Designing a nanobody against the small subunit of acetolactate synthase 2

A site built mostly from beta strands and their connecting loops poses a problem of matching. On the small subunit of acetolactate synthase 2 from Gammaproteobacteria, such a site mixed acidic, basic, polar and nonpolar side chains. A binder had to cover them while replacing the hydrogen bonds that the polar groups would otherwise make with water.

The target sequence was: MMHTLAITVQQRPEVLERVLRVTRHRGFTVTNMQMRLLDDASMALDMQVQAERAIELLSNQLDKLIDVTHCEVLTQASAKQRAHA

The starting nanobody was: QVQLQESGGGLVQAGGSLRLSCAASGYTSSSYYNAWYRQAPGKEREFVAAIYIKGAINYADSVKGRFTISRDNAKNTVYLQMNSLKPEDTAVYYCAARPPGSYSGYKYWGQGTQVTVSS

A model of the two together, with the target as the first chain:
Amino acid sequence: MMHTLAITVQQRPEVLERVLRVTRHRGFTVTNMQMRLLDDASMALDMQVQAERAIELLSNQLDKLIDVTHCEVLTQASAKQRAHA
Amino acid sequence: QVQLQESGGGLVQAGGSLRLSCAASGYTSSSYYNAWYRQAPGKEREFVAAIYIKGAINYADSVKGRFTISRDNAKNTVYLQMNSLKPEDTAVYYCAARPPGSYSGYKYWGQGTQVTVSS
């Protein structure tokens, strides 16, 4: 199963590594990722993941990280809309 | 339909204080990232402060400890309290808003309000 997560993080040392570590630790494989650093010190991530597990196992854990300010599981339509924004 | 309106700018002596307001319409400010930017003559627009959807706050290093961003959800208004003002804070201040999950940076901008700090 493949899912797209829209994640916004506060830019801090090691925050991207932490997101990736949680993703792997929960049994999800990252298949695509786009990252944009914004000048308000936030980082917008679109992360595509694959696993045989419910996506809520990952999204709930990511949302608990102190530096993650937004984590949303995108529908297929929303993911396409964001890619063109 | 989304509109941002700044107010509260003016002339103030160094060491003084001002409070800027950004009234929002066409959206709920607590559902967006809200920020203040400023632009001095001949310079690029620069980030000042942001308040994120979950309420986390970030400041530019040049204003930390002097400026405070806040949001009043009942009034749909974002504020910038500016204390210990310096002549180098002189600029047009803009409020801005960014939808949740946006890749494109700040989408909505106010018209700006002038802040002038005299020595």

Residues were numbered sequentially along each chain, not by an antibody convention. All structures and binding outcomes here came from prediction, and none from measurement. Each mutant was made from, and compared with, the best design so far, called the reference. The first reference was the starting nanobody, which could not be placed reliably on the target.

The first mutant changed binder Tyr103 to Thr in CDR3, the third binding loop, where the tyrosine had no assignable partners. Bearing this substitution, the binder was predicted to bind with about unchanged strength, and the mutation was dropped. Thr103 lay against target Ala44 and Arg82 and made a backbone hydrogen bond to Arg36, with no evident benefit.

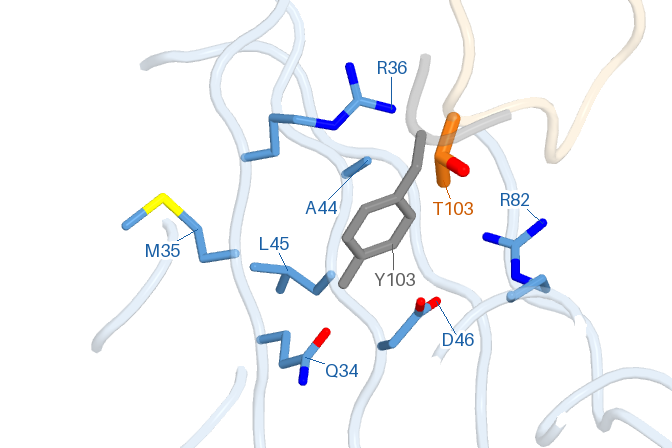
Binder Tyr103 to Thr, with the old side chain gray, the new one orange and target residues, including Arg36, Ala44 and Arg82, blue. Dashes in these pictures mark polar contacts in a single prediction; only those that persist from model to model count as bonds in the text.

Binder Arg98 to Tyr and Ser104 to Asp came together in CDR3, again with the old contacts unknown. With both in place, predicted binding stayed about level, and neither was kept. Tyr98 rested on target Asp40 and hydrogen-bonded to it, while Asp104 only grazed Arg36.

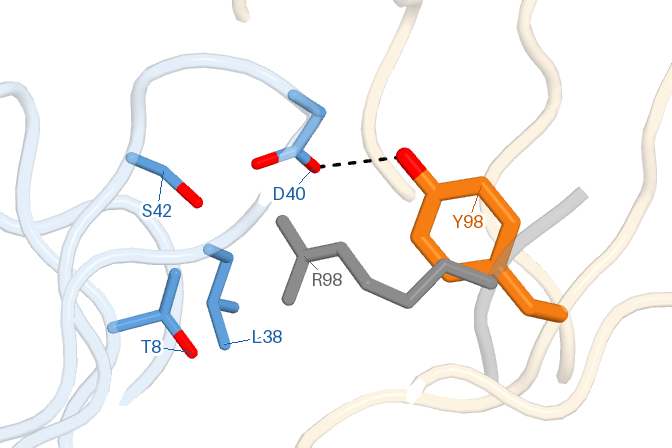
Binder Arg98 to Tyr, beside target Leu38, Asp40 and Ser42.

Binder Tyr52 to Gln replaced a CDR2 ring of uncertain placement with a flexible amide. Swapped into the reference, the change did not appreciably alter modelled binding and was set aside. Gln52 sat against target Thr69.

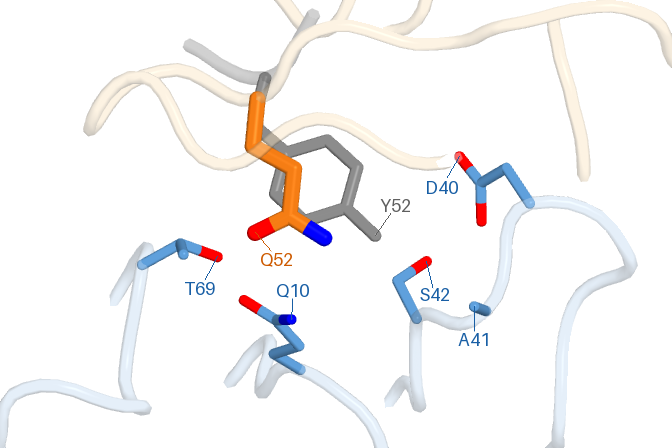
Binder Tyr52 to Gln, near target Asp40, Ser42 and Thr69.

Binder Ala50 to Arg put a long, charged side chain at a CDR2 position with no known partners. In a word, the prediction was worse, so alanine stayed. This mutant could not be placed reliably either, leaving no contacts to explain the result.

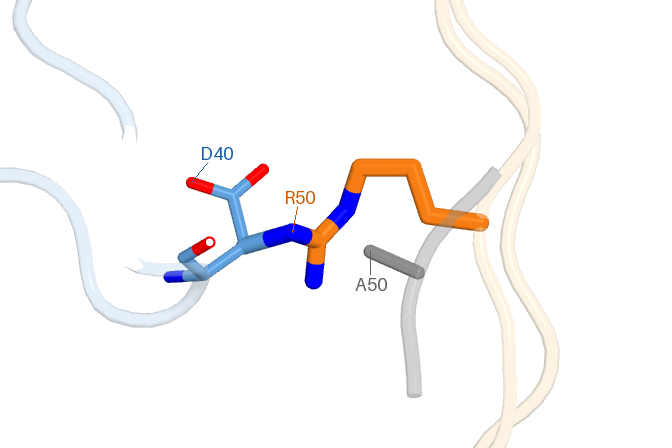
Binder Ala50 to Arg, shown with target Asp40.

Binder Lys54 to Tyr in CDR2 and Arg98 to Leu in CDR3 removed two positive charges whose partners were undefined. The prediction flagged the pair as probably looser than the reference, and it was discarded. The complex remained uncertain, and neither mutation could be singled out.

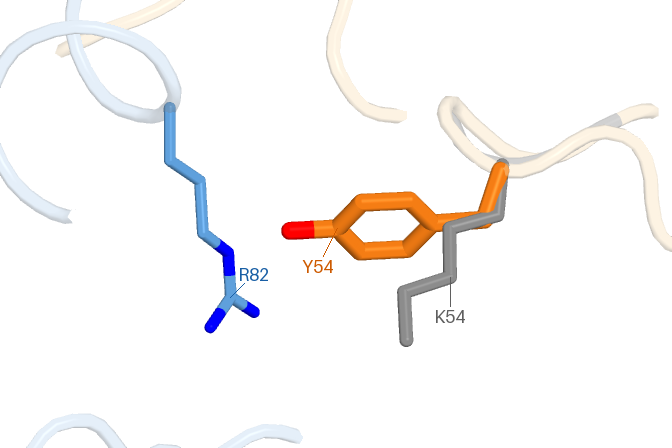
Binder Lys54 to Tyr, with target Arg82 and the old binder laid onto the new pose.

Binder Tyr33 to His put a smaller ring in CDR1, where the tyrosine's contacts were likewise unresolved. It was a predicted gain for binding, and the mutant became the reference. His33 lay against target Thr8 and hydrogen-bonded to it. A compact ring able to donate or accept a hydrogen bond plausibly suited that strand's hydroxyl group.

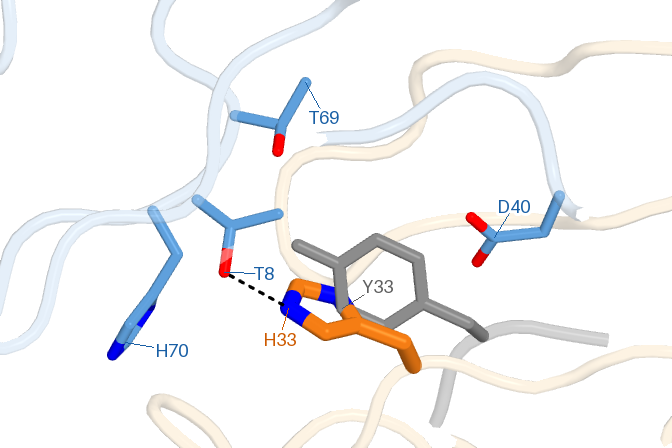
Binder Tyr33 to His, among target Thr8, Asp40, Thr69 and His70.

Binder Pro100 to Asp altered a CDR3 residue that rested on target His70. Carrying the aspartate, the binder was predicted to bind less strongly, so proline stayed. Asp100 kept the contact and added a hydrogen bond to His70, but sat close to target Glu72. Repulsion between the two carboxylates probably outweighed the new bond.

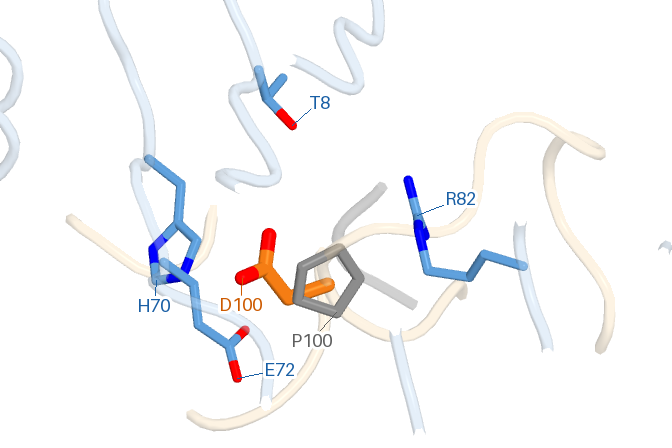
Binder Pro100 to Asp, beside target His70 and Glu72.

Binder Ala56 to Ser added a hydroxyl to a CDR2 residue that brushed target Gln10 and Thr69. With serine in place, computed binding stayed about level, and alanine was retained. Ser56 touched the same residues just as lightly, apparently finding no partner for its hydroxyl.

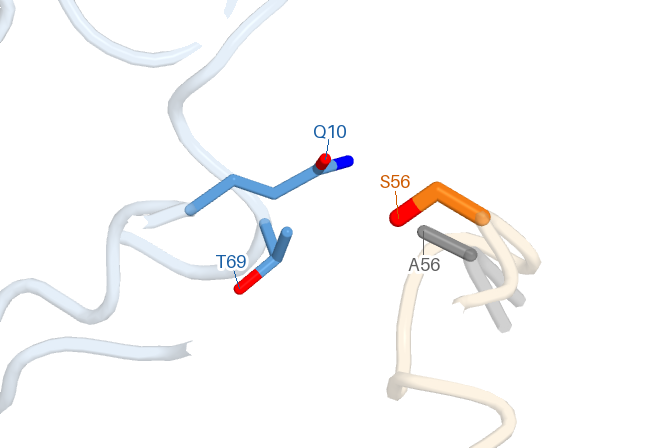
Binder Ala56 to Ser, near target Gln10 and Thr69.

Binder Pro100 to Thr returned to the proline lying on target His70. Introduced into the reference, it left predicted binding essentially unaltered and was not kept. Thr100 held that contact and hydrogen-bonded to both His70 and Glu72, while binder Tyr52 gained contact with target Asp40. Tolerance of a neutral side chain supported charge as the trouble with aspartate. The new bonds may merely have repaid those lost with water.

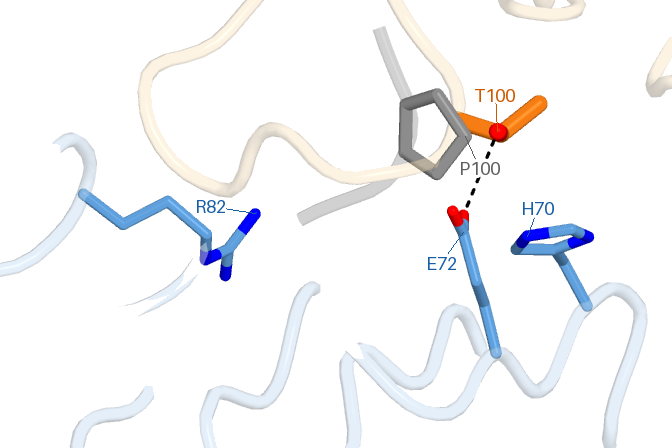
Binder Pro100 to Thr, with target His70, Glu72 and Arg82.

Binder Tyr52 to Phe removed the hydroxyl from a residue that hydrogen-bonded to the backbone of target Asp40 and lay on Ser42 and Thr69. The one-word summary of the prediction was better, and this became the reference. Phe52 covered Asp40 as well as Ser42 and Thr69. Binder Asn58 now bonded to the Asp40 backbone, although binder Tyr103 lost a hydrogen bond to target Asp46. The ring probably settled more snugly while a neighbor took over its polar role.

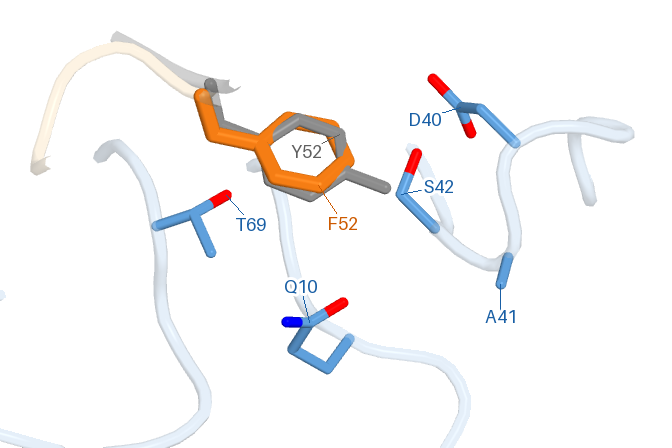
Binder Tyr52 to Phe, among target Asp40, Ser42 and Thr69.

Binder Ser104 to Asp, now alone, changed a residue that skimmed target Arg36. It was flagged as probably indistinguishable from the reference in predicted binding, and serine stayed. Asp104 formed a salt bridge with Arg36, and binder Lys54 gained contact with target Val68. Surface salt bridges often yield little because both charges must shed water, which may have applied here.

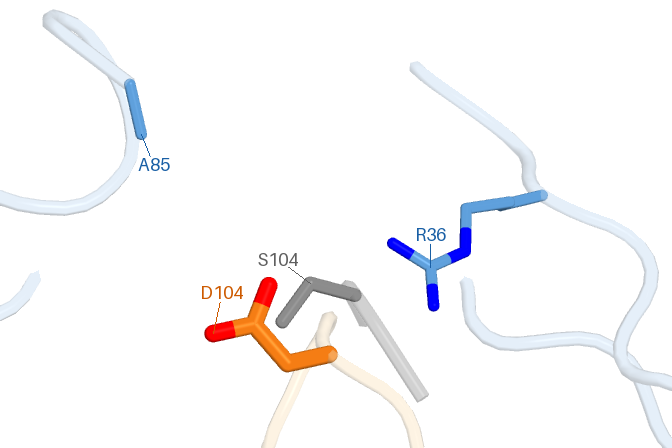
Binder Ser104 to Asp, with target Arg36 and Ala85.

Binder Gly101 to Asp added a side chain where CDR3 made a backbone hydrogen bond to target Arg82. The mutation was roughly binding-neutral in the model and was dropped. The backbone bond survived, and Asp101 lay near target Glu72. Like charges seemed to cost less here than at position 100, for reasons the contacts did not reveal.

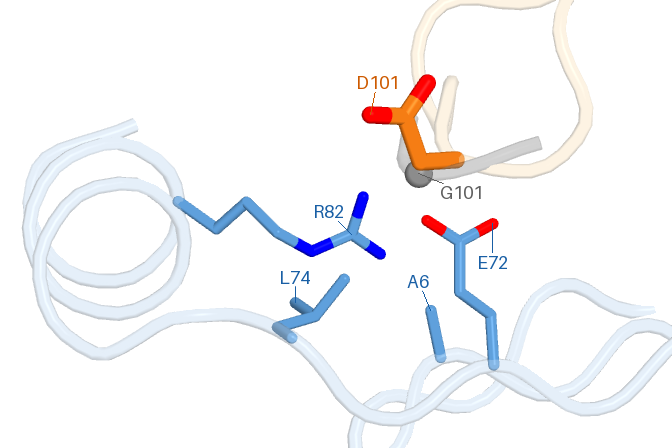
Binder Gly101 to Asp, near target Glu72, Leu74 and Arg82.

Binder Ile53 to Ser and Lys54 to Asn came together in CDR2. Ile53 had leaned on target His70, while Lys54 had touched Thr69, formed a salt bridge with Asp63 and hydrogen-bonded to the backbones of Asp63 and Val68. Bearing both substitutions, the binder was predicted to bind more strongly and became the reference.

Ser53 hydrogen-bonded to the backbone of target Thr69, and Asn54 kept only the Thr69 contact. Elsewhere, binder Pro100 gained a backbone hydrogen bond to target Thr8, binder Tyr103 settled against target Met35, and binder Arg98 left target Leu38. Short polar residues may have fitted this loop edge well enough to offset the lost salt bridge, but the credit belonged to the pair.

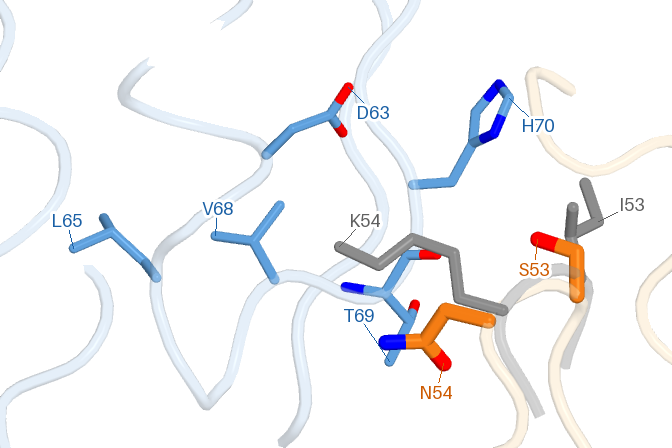
Binder Ile53 to Ser and Lys54 to Asn, beside target Asp63, Val68, Thr69 and His70.

Binder Gly101 to Arg was combined with Tyr103 to Thr. Gly101 had its backbone bond to target Arg82, while Tyr103 spread across Gln34, Met35, Arg36, Ala44 and Asp46 and hydrogen-bonded to the Met35 backbone. With the pair in place, predicted binding fell, and the reference stood. Arg101 kept the backbone bond, lay along target Glu72 and Leu74, and made a salt bridge with Glu72 and a hydrogen bond to Ser78. Thr103 managed only contact with Ala44 and a backbone hydrogen bond to Arg36. The arginine's additions apparently could not repay the loss of the ring.

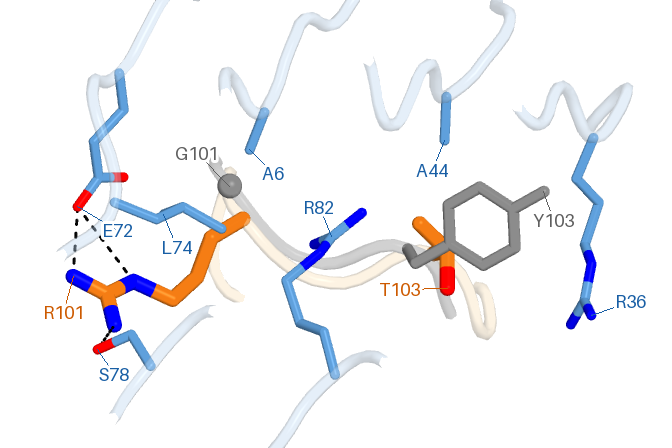
Binder Gly101 to Arg and Tyr103 to Thr, with target Arg36, Ala44, Glu72 and Leu74.

Binder Tyr103 to Thr was then made alone, removing the same broad contact around target Met35. Swapped into this reference, it impaired modelled binding and was discarded. Thr103 again reached only Ala44 and Arg36, although binder Asn54 gained a hydrogen bond to the target Val68 backbone. Lost packing was the likely cause. The same mutation had been neutral in the starting nanobody, perhaps because there was then no settled interface to disturb.

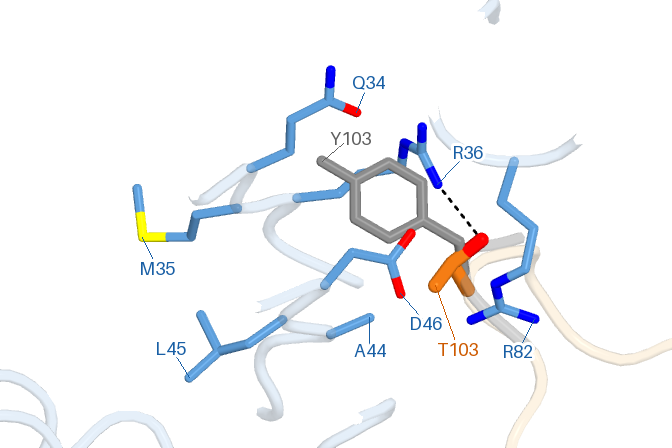
Binder Tyr103 to Thr, among target Gln34, Met35, Arg36, Ala44 and Asp46.

Binder Asn54 to Lys, Tyr103 to Arg and Lys107 to Asp made up the next mutant. Asn54 had touched target Thr69, Tyr103 had covered its patch around Met35, and Lys107 in CDR3 had no lasting partner. Summed up briefly, the prediction was far worse, and none was kept.

Lys54 recovered its earlier bonds to target Asp63 and Val68. Arg103 formed a salt bridge with target Asp46 and touched Ala44, but brought its charge close to Arg36 and Arg82, despite backbone-mediated hydrogen bonds with both. Binder His33 also lost its hold on target Thr8. Repulsion and that lost anchor were plausible causes, though the three mutations were not separated.

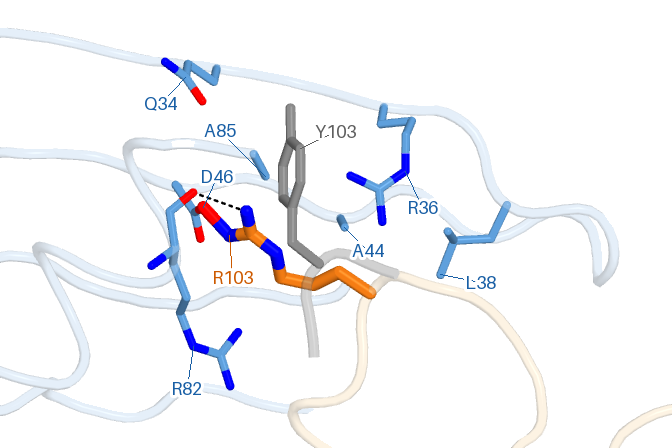
Binder Tyr103 to Arg, near target Arg36, Asp46 and Arg82.

Binder Pro99 to Asp was tried with Gly101 to Arg and Tyr103 to Thr. Pro99 had no persistent target contact, Gly101 bonded through its backbone to target Arg82, and Tyr103 covered the Met35 patch. The prediction flagged this mutant as probably tighter than the reference, which it replaced.

Arg101 lay on target Glu72 and Leu74 and kept the Arg82 bond, while Thr103 sat on Ala44 and Asp46. Binder His33 and Ser53 both gained contact with target His70, and binder Ala56 with Thr69. Binder Asn58 lost its packing on target Ala41, and binder Pro100 its bond to Thr8. Only Asp99 distinguished this mutant from the unsuccessful pair, so it made the difference in that setting, yet it had no stable target partner. It may have acted by letting CDR3 take a shape that proline had prevented.

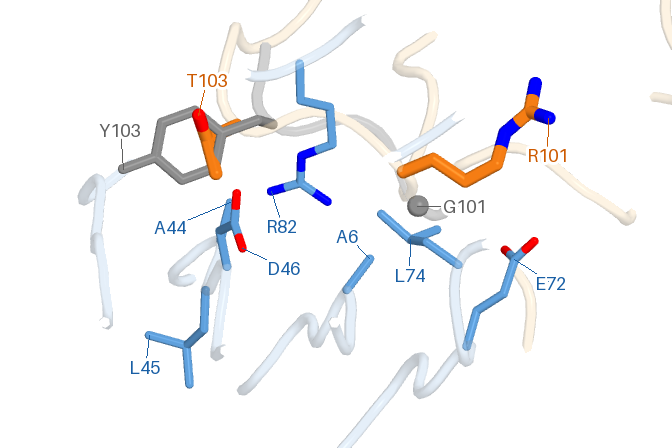
Binder Gly101 to Arg and Tyr103 to Thr, with target Ala44, Asp46, Glu72 and Leu74.

Binder Gly105 to Ile put a branched side chain where CDR3 lightly met target Arg36 and Leu38. It was a large predicted loss for binding, and glycine stayed. Ile105 pressed on Arg36, and new hydrogen bonds joined binder Ser104 to Arg36 and the binder Pro100 backbone to target Arg82. However, binder Ala56 and Thr103 came away from target Thr69 and Ala44, respectively. The loop probably needed glycine's small size or backbone freedom.

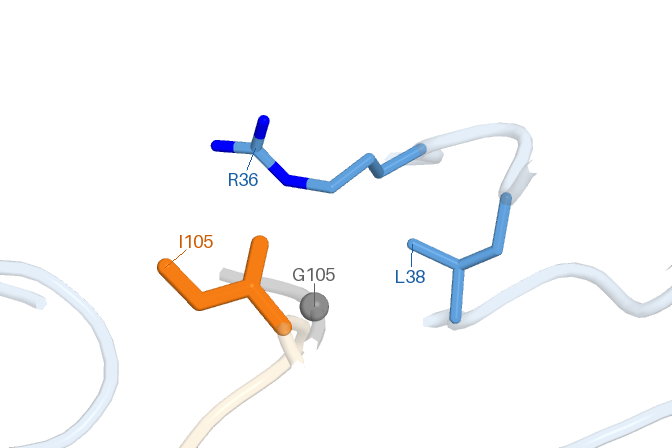
Binder Gly105 to Ile, beside target Arg36 and Leu38.

Binder Arg101 to Glu reversed the charge of the residue lying on target Glu72 and Leu74 and bonded through its backbone to Arg82. Bearing glutamate, the binder was expected to bind less strongly, so arginine stayed. Glu101 still touched Leu74 but faced the like charge of Glu72 and lost the Arg82 bond. Since aspartate had earlier replaced glycine harmlessly, the forfeited contacts probably mattered alongside any repulsion.

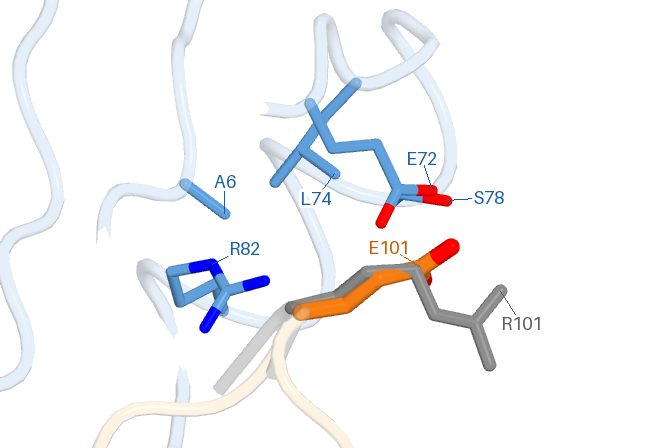
Binder Arg101 to Glu, near target Glu72, Leu74 and Arg82.

The best design overall carried Tyr33 to His, Tyr52 to Phe, Ile53 to Ser, Lys54 to Asn, Pro99 to Asp, Gly101 to Arg and Tyr103 to Thr. It was predicted to bind far better than the starting nanobody, with a confidently modelled interface.

Its sequence was: QVQLQESGGGLVQAGGSLRLSCAASGYTSSSYHNAWYRQAPGKEREFVAAIFSNGAINYADSVKGRFTISRDNAKNTVYLQMNSLKPEDTAVYYCAARDPRSTSGYKYWGQGTQVTVSS

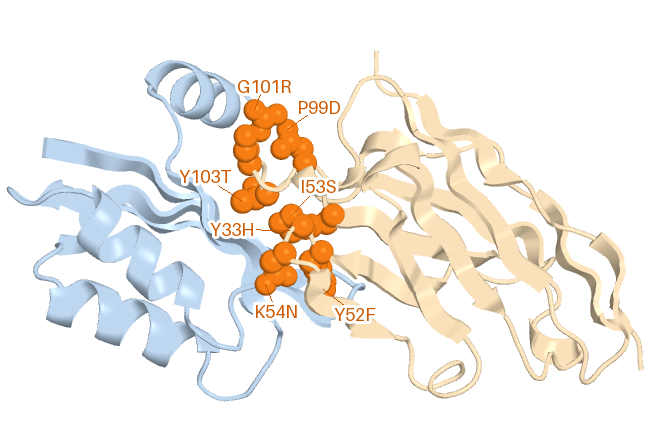
The whole final complex, with the target pale blue, the binder pale orange and side chains that differ from the start as orange spheres.

Around target Thr8, Thr69 and His70, the predictions favored a compact polar ring at binder position 33, a nonpolar ring at 52, and short polar side chains at 53 and 54 together. Unchanged binder residues surrounded the target's acidic Asp39 and Asp40 loop: framework Tyr37 and Phe47, along with Asn58, Tyr106 and Arg98, which formed a salt bridge with Asp40. Their separate contributions were not tested.

In CDR3, the predictions favored Asp99, Arg101 and Thr103 as a set, reaching target Glu72, Leu74, Arg82, Ala44 and Asp46. While Pro99 remained, a settled interface did better with the broad tyrosine at 103. They also favored an uncharged residue at 100 and glycine at 105. They argued against arginine at 50, bulk at 105, an acid at 100 or in place of Arg101 and, less certainly, a positive charge at 103. Extra hydrogen bonds and salt bridges often bought nothing, and the fit of each whole loop appeared to matter more.